The starting design was a nanobody directed at the phenylalanyl-tRNA synthetase alpha chain of Amycolatopsis, or possibly one domain of it. Every structure and outcome here came from computation, and none was measured in an assay. Residues are numbered sequentially along each chain, not by an antibody scheme.

Target: MSALPPVRRDLSIAVAAEDRAEDLGDRVRTALGEDADLVESVEIRHETPCAQLPQQALARLGAERHQKNLLVRLVLRPLDRTLSDAEANVLRDRAYAALHQGTEHQWSGSQPPQRKRGEAPGSRDSGFR

Starting nanobody: EVQLAESGGGLVEPGGSLRLSCAASGRISDFYFLGWGRQAPGKQRELVATIDSEGSTYYVDSVKGRFTISRDNAKNTVYLQMNSLKPEDTAVYYCNAVLQVGPFFFEASWGQGTQVTVSS

Folding the sequences together gives this model.
């Protein structure tokens, strides 16, 4: 195990109900190609069957009742140097594109914020859609 | 871990009324959706009434006009007023809470259920 610190990114995705962490890990590594060696793990932190969600929540995900909503943690561990936030975000976005099967994308329309944000997006819950 | 505890079920004659209550361990003002589902014998559980954080309600057609969902944030309780009950309303009724943990991640919690039986 590398002595370098890992970088963690959480993804909120919709996937097939039968998808397991191994399946997700395989898809991420395939999508990342030469960068696949940076992927230490793909971990399912939480999952919610979409059949348990009201239609309004499914609409926000672009998900169907037969799918499931996952909170996934991508753990990236470099061997020779640390990853910048920008590099980790590129890898996260590629992983998201390979994993998410819903029609609404979490990163759609993202813009650099006007000021540096010191906290996660949930620290301000002002009308995010 | 959100805990949901239903009460108020029972046996009632057709045309009667019941009021279900659901006590929550977390603050209900923090939930994205609150609702009631039911599971009749031999059927899958279905959501029949929901209320969102802005107070907007939704009902399935089979209960519309007869059931009213409401919440009391001070008492941390969700209610289902069921009027004009019919034998087909017989089911185990479950309280449901949906928390938005992140912008696009939802957790659903369900209670243990309370039996409602409508028969003459």
């Amino acid at each position: 195990m590398s002595a370098l610190p890992p970088v963690r990114r959480d993804l909120s995705i919709a996937v097939a109900a039968e998808d397991r962490a191994e399946d997700l890990g395989d898809r991420v590594r395939t999508a990342l190609g030469e960068d696949a060696d940076l992927v230490e793990s793909v971990e399912i932190r939480h999952e919610t069957p979409c059949a348990q969600l009201p239609q309004q929540a499914l609409a926000r995900l672009g998900a169907e009742r037969h799918q499931k909503n996952l909170l996934v943690r991508l753990v990236l561990r470099p061997l020779d140097r640390t990853l910048s936030d920008a590099e980790a975000n590129v890898l996260r976005d590629r992983a998201y594109a390979a994993l998410h099967q819903g029609t609404e994308h979490q990163w759609s329309g993202s813009q650099p914020p006007q000021r540096k944000r010191g906290e996660a997006p949930g620290s301000r819950d002002s009308g995010f859609r | 871990e959100v805990q949901l505890a239903e009460s108020g079920g029972g046996l009632v004659e057709p045309g009667g009324s019941l009021r279900l209550s659901c006590a929550a361990s977390g603050r209900i003002s923090d939930f994205y959706f609150l609702g009631w589902g039911r599971q009749a014998p031999g059927k899958q559980r279905e959501l029949v009434a929901t209320i969102d954080s802005e107070g907007s309600t939704y009902y399935v057609d089979s209960v519309k006009g007869r059931f009213t969902i409401s919440r009391d944030n001070a008492k941390n309780t969700v209610y289902l007023q069921m009027n004009s009950l019919k034998p087909e309303d017989t089911a185990v009724y479950y309280c449901n809470a949906v928390l938005q943990v992140g912008p696009f991640f939802f957790e659903a919690s369900w209670g243990q259920g309370t039996q409602v039986t409508v028969s003459s």

The nanobody laid its CDR3 loop along the target's strands, where the backbone of its residues 104 to 106 formed hydrogen bonds with target Ser12, Thr48 and Asn69. Binder Phe105 rested on the strand residues His46, Glu47, Asn69, Leu70 and Leu71, while binder Phe106 reached target Leu53, Ala57, Arg60 and Leu61, in and beside a helical stretch. In CDR1, Tyr32 hydrogen-bonded to the target's Arg60, and Phe33 covered its Pro54, Gln56 and Ala57. Framework residues Leu47 and Trp110 met target Pro54 and Gln52, respectively.

The first candidate, containing F104L and E107R, was predicted to bind more tightly and became the running best. Binder Phe104 had leaned on target Gln106. Leucine added contacts with target Arg60 and Leu61 and kept the backbone bond to Asn69, though not the one to Ser12. Position 107 only grazed the target with either charge. A better fit for the branched leucine is plausible, but the two substitutions were not separated.

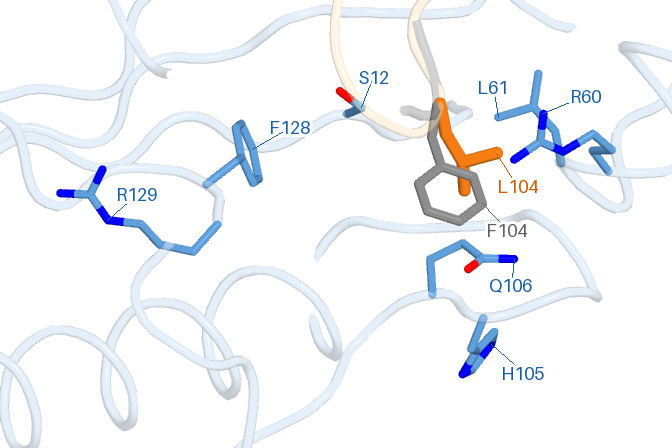
F104L near target Ser12, Arg60, Leu61 and Gln106, with the old side chain gray, the new one orange and target residues blue. Here and below, any dashes link polar atoms that lie close in one sampled model; some don't hold up in repeat predictions, and the text doesn't count them.

For mutant Q100E, predicted binding was enhanced, and the substitution was carried forward. Binder Gln100 had hydrogen-bonded to target Arg60, and glutamate made this a salt bridge as the pose shifted. Glutamate has much the same reach as glutamine, so the gain probably came from its negative charge.

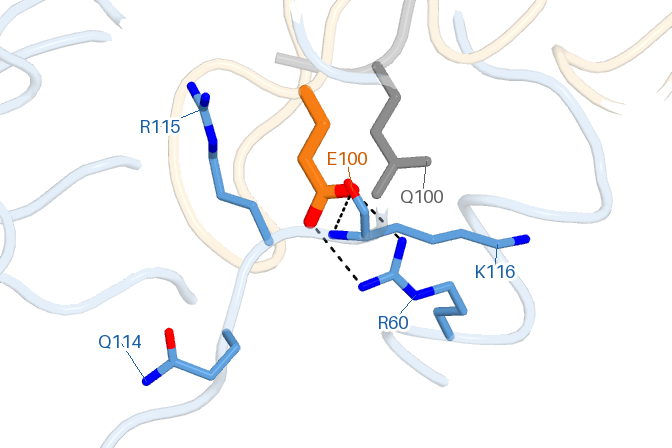
Q100E with target Arg60, Gln114, Arg115 and Lys116.

Should V101I be adopted, the model suggested, the target would be held about equally tightly. Neither side chain made a lasting contact, so the extra carbon apparently had nothing to pack against. Valine stayed.

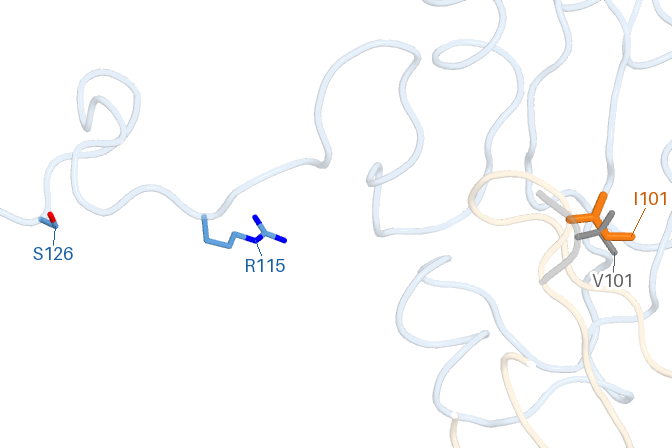
V101I with target Arg115 and Ser126.

When F33N, E100H and V101H were applied, predicted binding went down. Binder Asn33 kept target Pro54 but lost Gln56. His100, probably uncharged, only brushed target Arg60, and His101 scarcely reached target Leu71. The shifted pose picked up contacts elsewhere, which seemingly could not offset the lost salt bridge and aromatic packing.

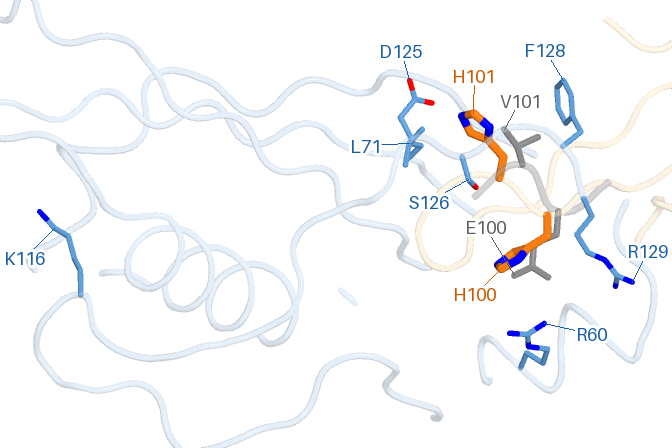
E100H and V101H with target residues including Arg60 and Leu71.

With F106M applied, binding was presumably maintained, and the running best stood. In a shifted pose, methionine preserved the backbone bonds to target Thr48 and Asn69, still packed against Leu53, Ala57 and Leu61, and also touched Arg60. A flexible hydrophobic chain thus seemed able to stand in for the ring.

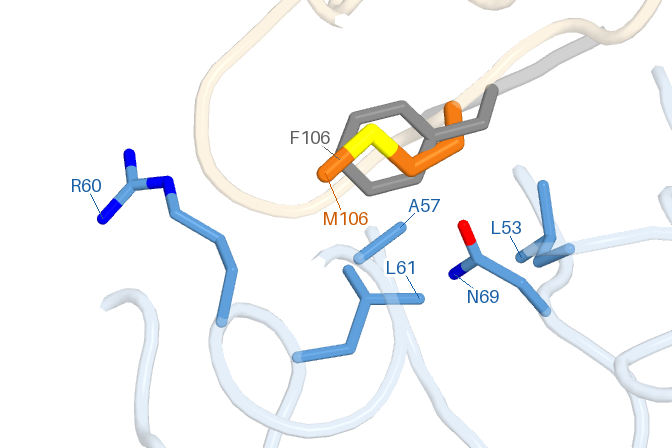
F106M among target Leu53, Ala57, Arg60, Leu61 and Asn69.

As a variant of the running best, F105V was a weaker predicted binder. Valine retained target His46 and Leu71 but gave up Glu47, Asn69 and Leu70. Although hydrophobic and well suited to strands, it was probably too short to cover this surface.

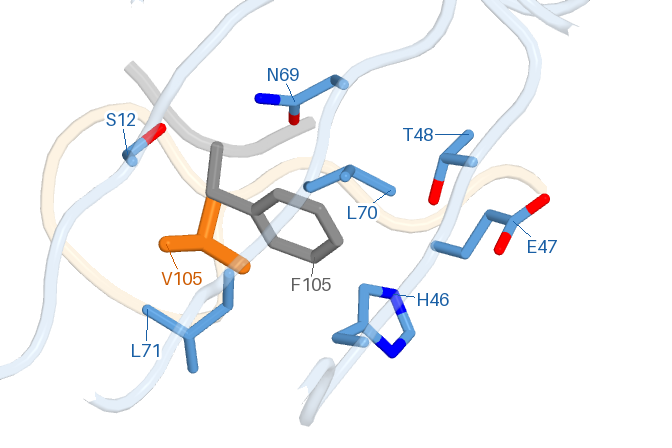
F105V with target His46, Glu47, Asn69, Leu70 and Leu71.

The sequence containing Y58K and L104G bound more loosely in the model, and its pose moved. Binder position 58 only skimmed target Gln56, before and after. Gly104 kept the backbone bond to target Asn69 but had no side chain to lay against Arg60 and Gln106. That loss, along with glycine's flexibility, was the likelier cause, though the lysine may have contributed.

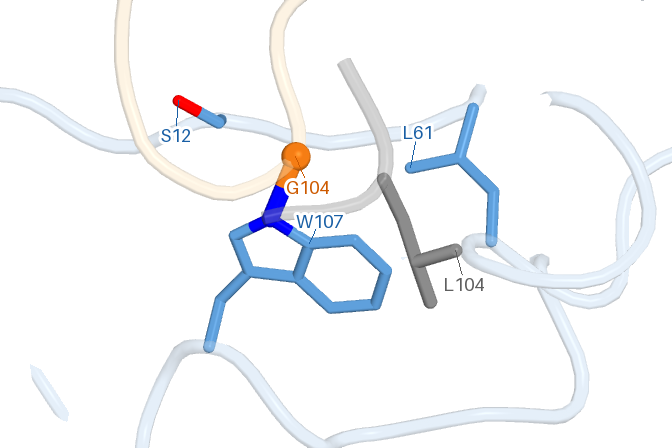
L104G near target Ser12, Leu61 and Trp107, with the old binder laid onto the new pose.

For mutant F106Q, predicted binding was greatly diminished, and the model could no longer place the binder reliably. Glutamine is about the size of the tolerated methionine, so polarity was the probable trouble. An amide would shed water and find few partners among target Leu53, Ala57 and Leu61.

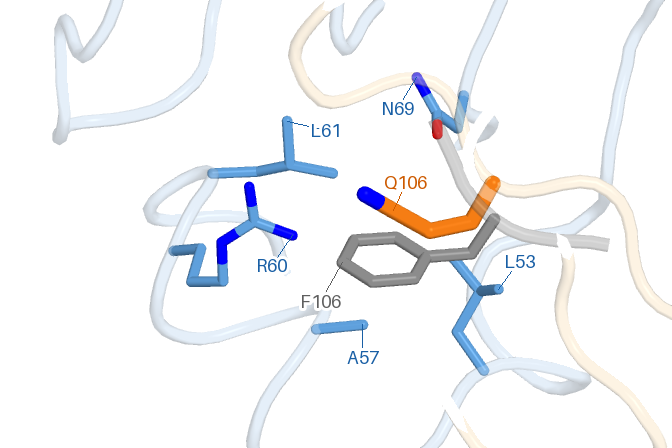
F106Q with target Leu53, Ala57, Arg60, Leu61 and Asn69.

Were Y32N, E54G and G102A adopted, the target was expected to be held far more tightly, and all three entered the running best. Binder Asn32 gave up the tyrosine's contacts with target Ala57 and Arg60, and binder position 54 had no stable contact either way. Ala102 newly packed against target Leu71, while binder Thr50 reached Pro54 and Trp110 gained a hydrogen bond to Gln52. The added methyl group may have helped and stiffened the loop, but these modest changes did not fully explain so large a gain, and no substitution could be credited alone.

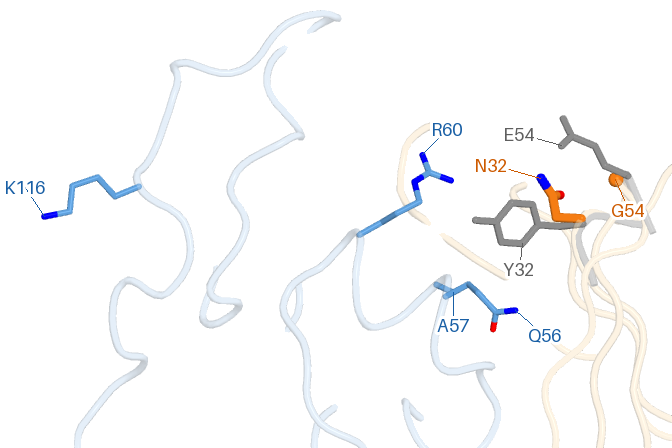
Y32N and E54G with target Gln56, Ala57, Arg60 and Lys116.

When F33N, F105Q and F106Q were introduced, predicted binding fell steeply, leaving no trustworthy pose. Three rings that had covered the target's helix and strands became polar amides. F106Q alone had been similarly damaging, so little could be learned about the other two.

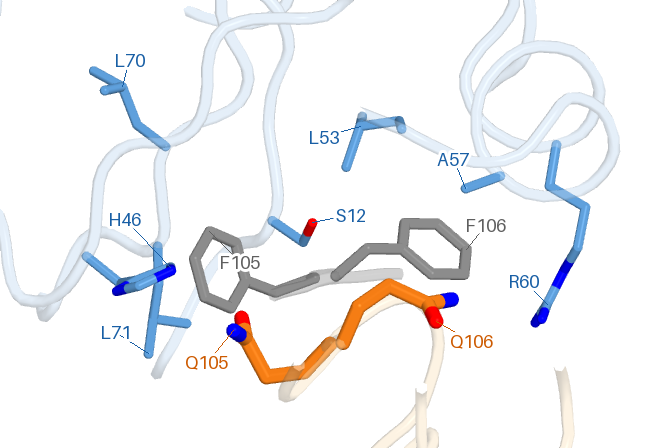
F105Q and F106Q with target residues including His46, Leu53, Ala57 and Leu71.

With F33L, F106G and R107G applied, binding was presumably much reduced, and the binder's placement was again uncertain. Glycine at 106 removed the side chain that had filled the target's hydrophobic patch. Two consecutive glycines may also have loosened the backbone that paired with the target. The share due to F33L was unknown.

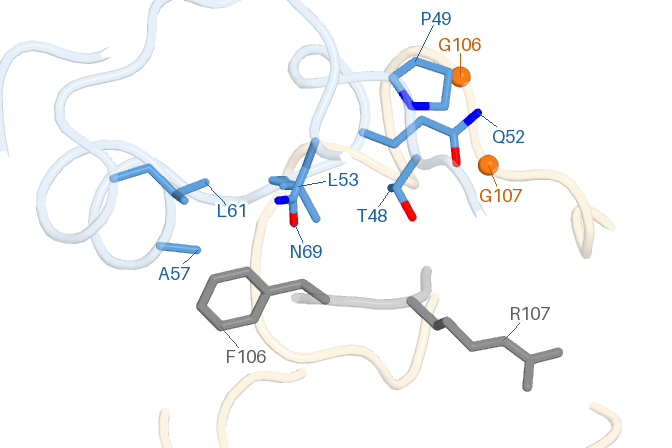
F106G and R107G near target Thr48, Leu53, Ala57 and Leu61, with the variant laid onto the earlier design's pose.

As a variant of the running best, S56T with L99K was predicted to be about equally effective, and it was not kept. Neither binder position engaged the target consistently before or after, which may explain why even a new charge passed unnoticed.

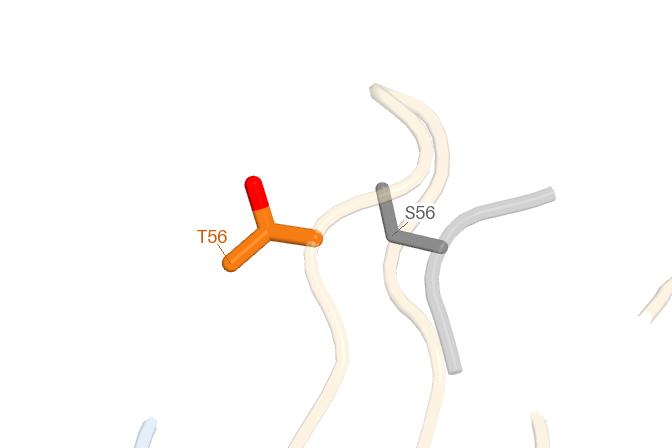
S56T, with no target residue close enough to be drawn.

The sequence containing F33P and F106Y was computed to bind far more loosely. Binder Tyr106 kept the phenylalanine's contacts and added a hydrogen bond to target Arg60, but Pro33 touched only Pro54, losing Gln56 and Ala57. As the pose shifted, binder Leu47, Thr50 and Tyr58 lost contacts with target Leu53, Pro54 and Gln55, respectively. Either substitution might have displaced this flank, and the extra hydrogen bond evidently did not compensate.

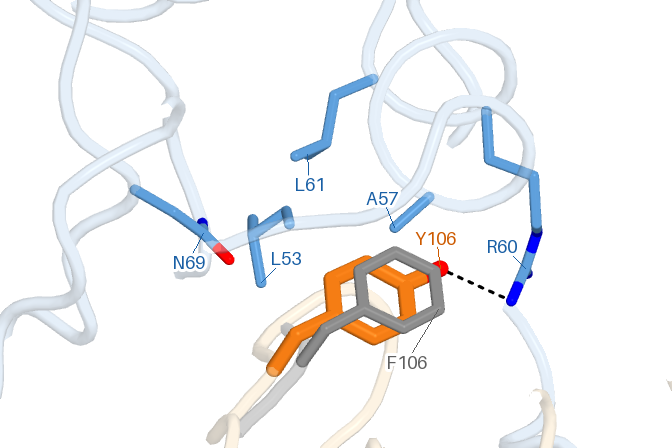
F106Y among target Leu53, Ala57, Arg60 and Leu61, with the old binder laid onto the new pose.

For mutant F105L, modelled binding was diminished. Leucine held target Leu70 and Leu71 but lost His46, Glu47 and Asn69, and binder Leu104 slipped off target Trp107. Valine and leucine had each covered only part of this surface, suggesting that it took a broad, flat ring to span it.

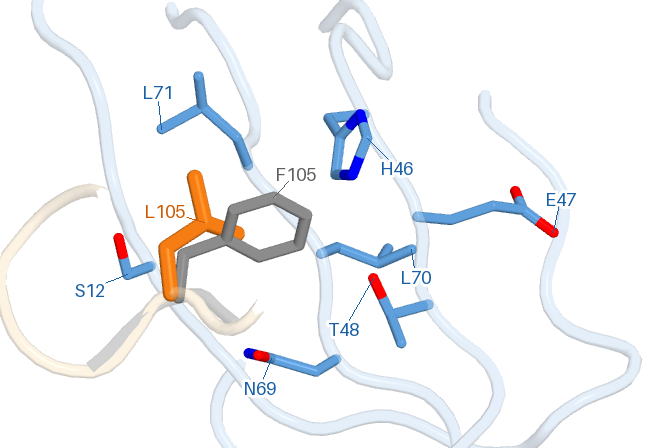
F105L with target His46, Glu47, Asn69, Leu70 and Leu71.

Should F33E, Y58A and F106W be adopted, the prediction was that the target would be held far more weakly. Binder Glu33 retained only target Pro54, and Ala58 no longer reached target Gln55. Trp106 still occupied the hydrophobic patch, but the pose moved, and binder Leu47 and Thr50 again lost contacts. Tryptophan's bulk and the loss of two neighboring rings were both possible causes.

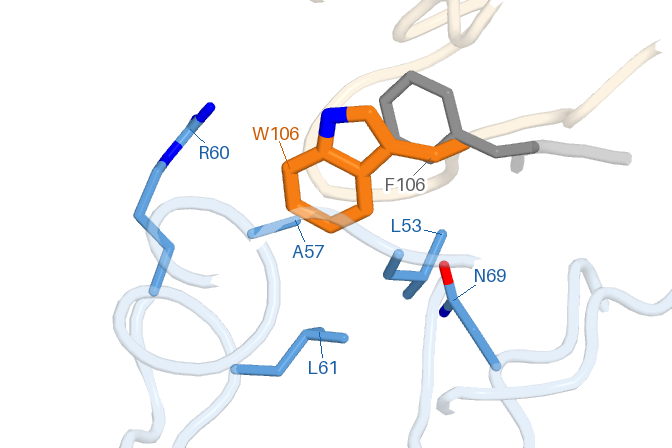
F106W among target Leu53, Ala57, Arg60, Leu61 and Asn69.

When F33L, Y58F and A102L were applied, expected binding dropped sharply. Binder Leu33 exchanged target Ala57 for Phe128, Phe58 lost target Gln55 and only grazed Gln56, and Leu102 met target Leu71 as alanine had. The pose shifted, costing contacts at binder Leu47, Thr50 and Leu104. All three new residues were hydrophobic, so shape, or the missing tyrosine hydroxyl, probably mattered.

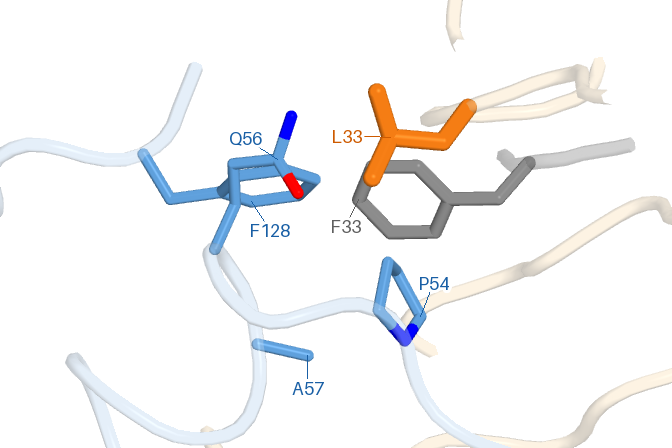
F33L with target Pro54, Gln56, Ala57 and Phe128.

With S53T and S56T applied, binding was presumably maintained, and the running best was unchanged. Both CDR2 positions lacked persistent target contacts, so the added methyl groups apparently had little to do.

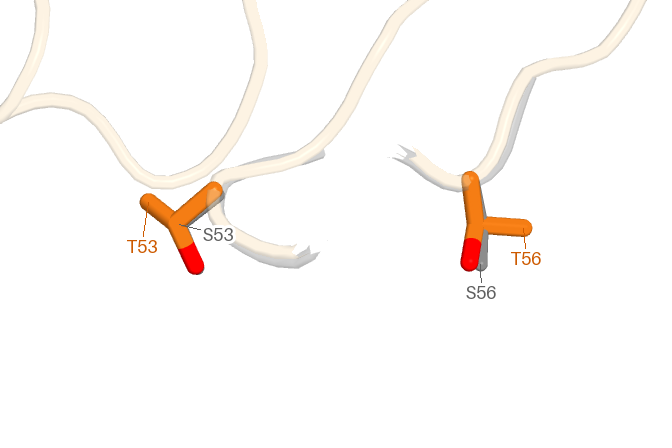
S53T and S56T, with the old binder laid onto the new pose and no target residue near enough to draw.

The best design overall therefore carried Y32N, E54G, Q100E, G102A, F104L and E107R. Its interface was confidently modelled, and it was predicted to bind far better than the start.

Final nanobody: EVQLAESGGGLVEPGGSLRLSCAASGRISDFNFLGWGRQAPGKQRELVATIDSGGSTYYVDSVKGRFTISRDNAKNTVYLQMNSLKPEDTAVYYCNAVLEVAPLFFRASWGQGTQVTVSS

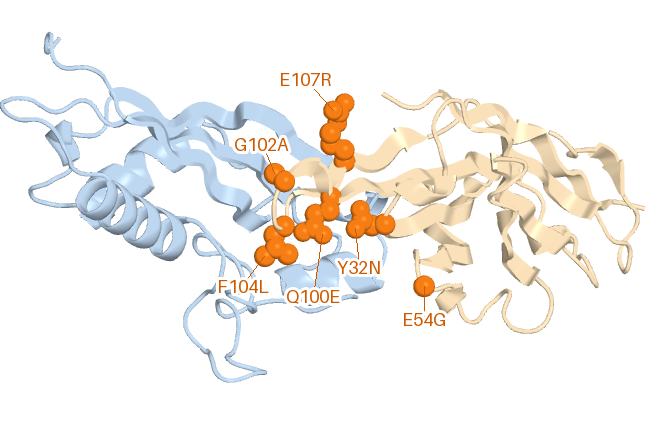
The final complex, with the target pale blue, the binder pale orange and the side chains that differ from the start as orange spheres.

For this target, the predictions favored a CDR3 whose backbone bonded to target Ser12, Thr48 and Asn69 and whose side chains matched the surfaces beside them. Binder position 106 wanted a hydrophobe, phenylalanine or methionine, against target Leu53, Ala57 and Leu61. Position 105 wanted phenylalanine's breadth across the strands, and position 100 a negative charge facing target Arg60. Leu104 and Ala102 offered useful-looking packing, and Asn32, Gly54 and Arg107 accompanied gains, but none was tested alone. Binder Phe33 and Tyr58 seemed worth keeping against the target's Pro54 to Ala57 stretch, since every candidate that altered either fared worse, although always with other substitutions.

The predictions argued against glutamine at 106 and smaller aliphatic residues at 105 and, less directly, against glycine at 104 or 106 and loss of the salt bridge. Mild changes at binder positions 53, 56 and 101, and lysine at 99, offered no predicted benefit.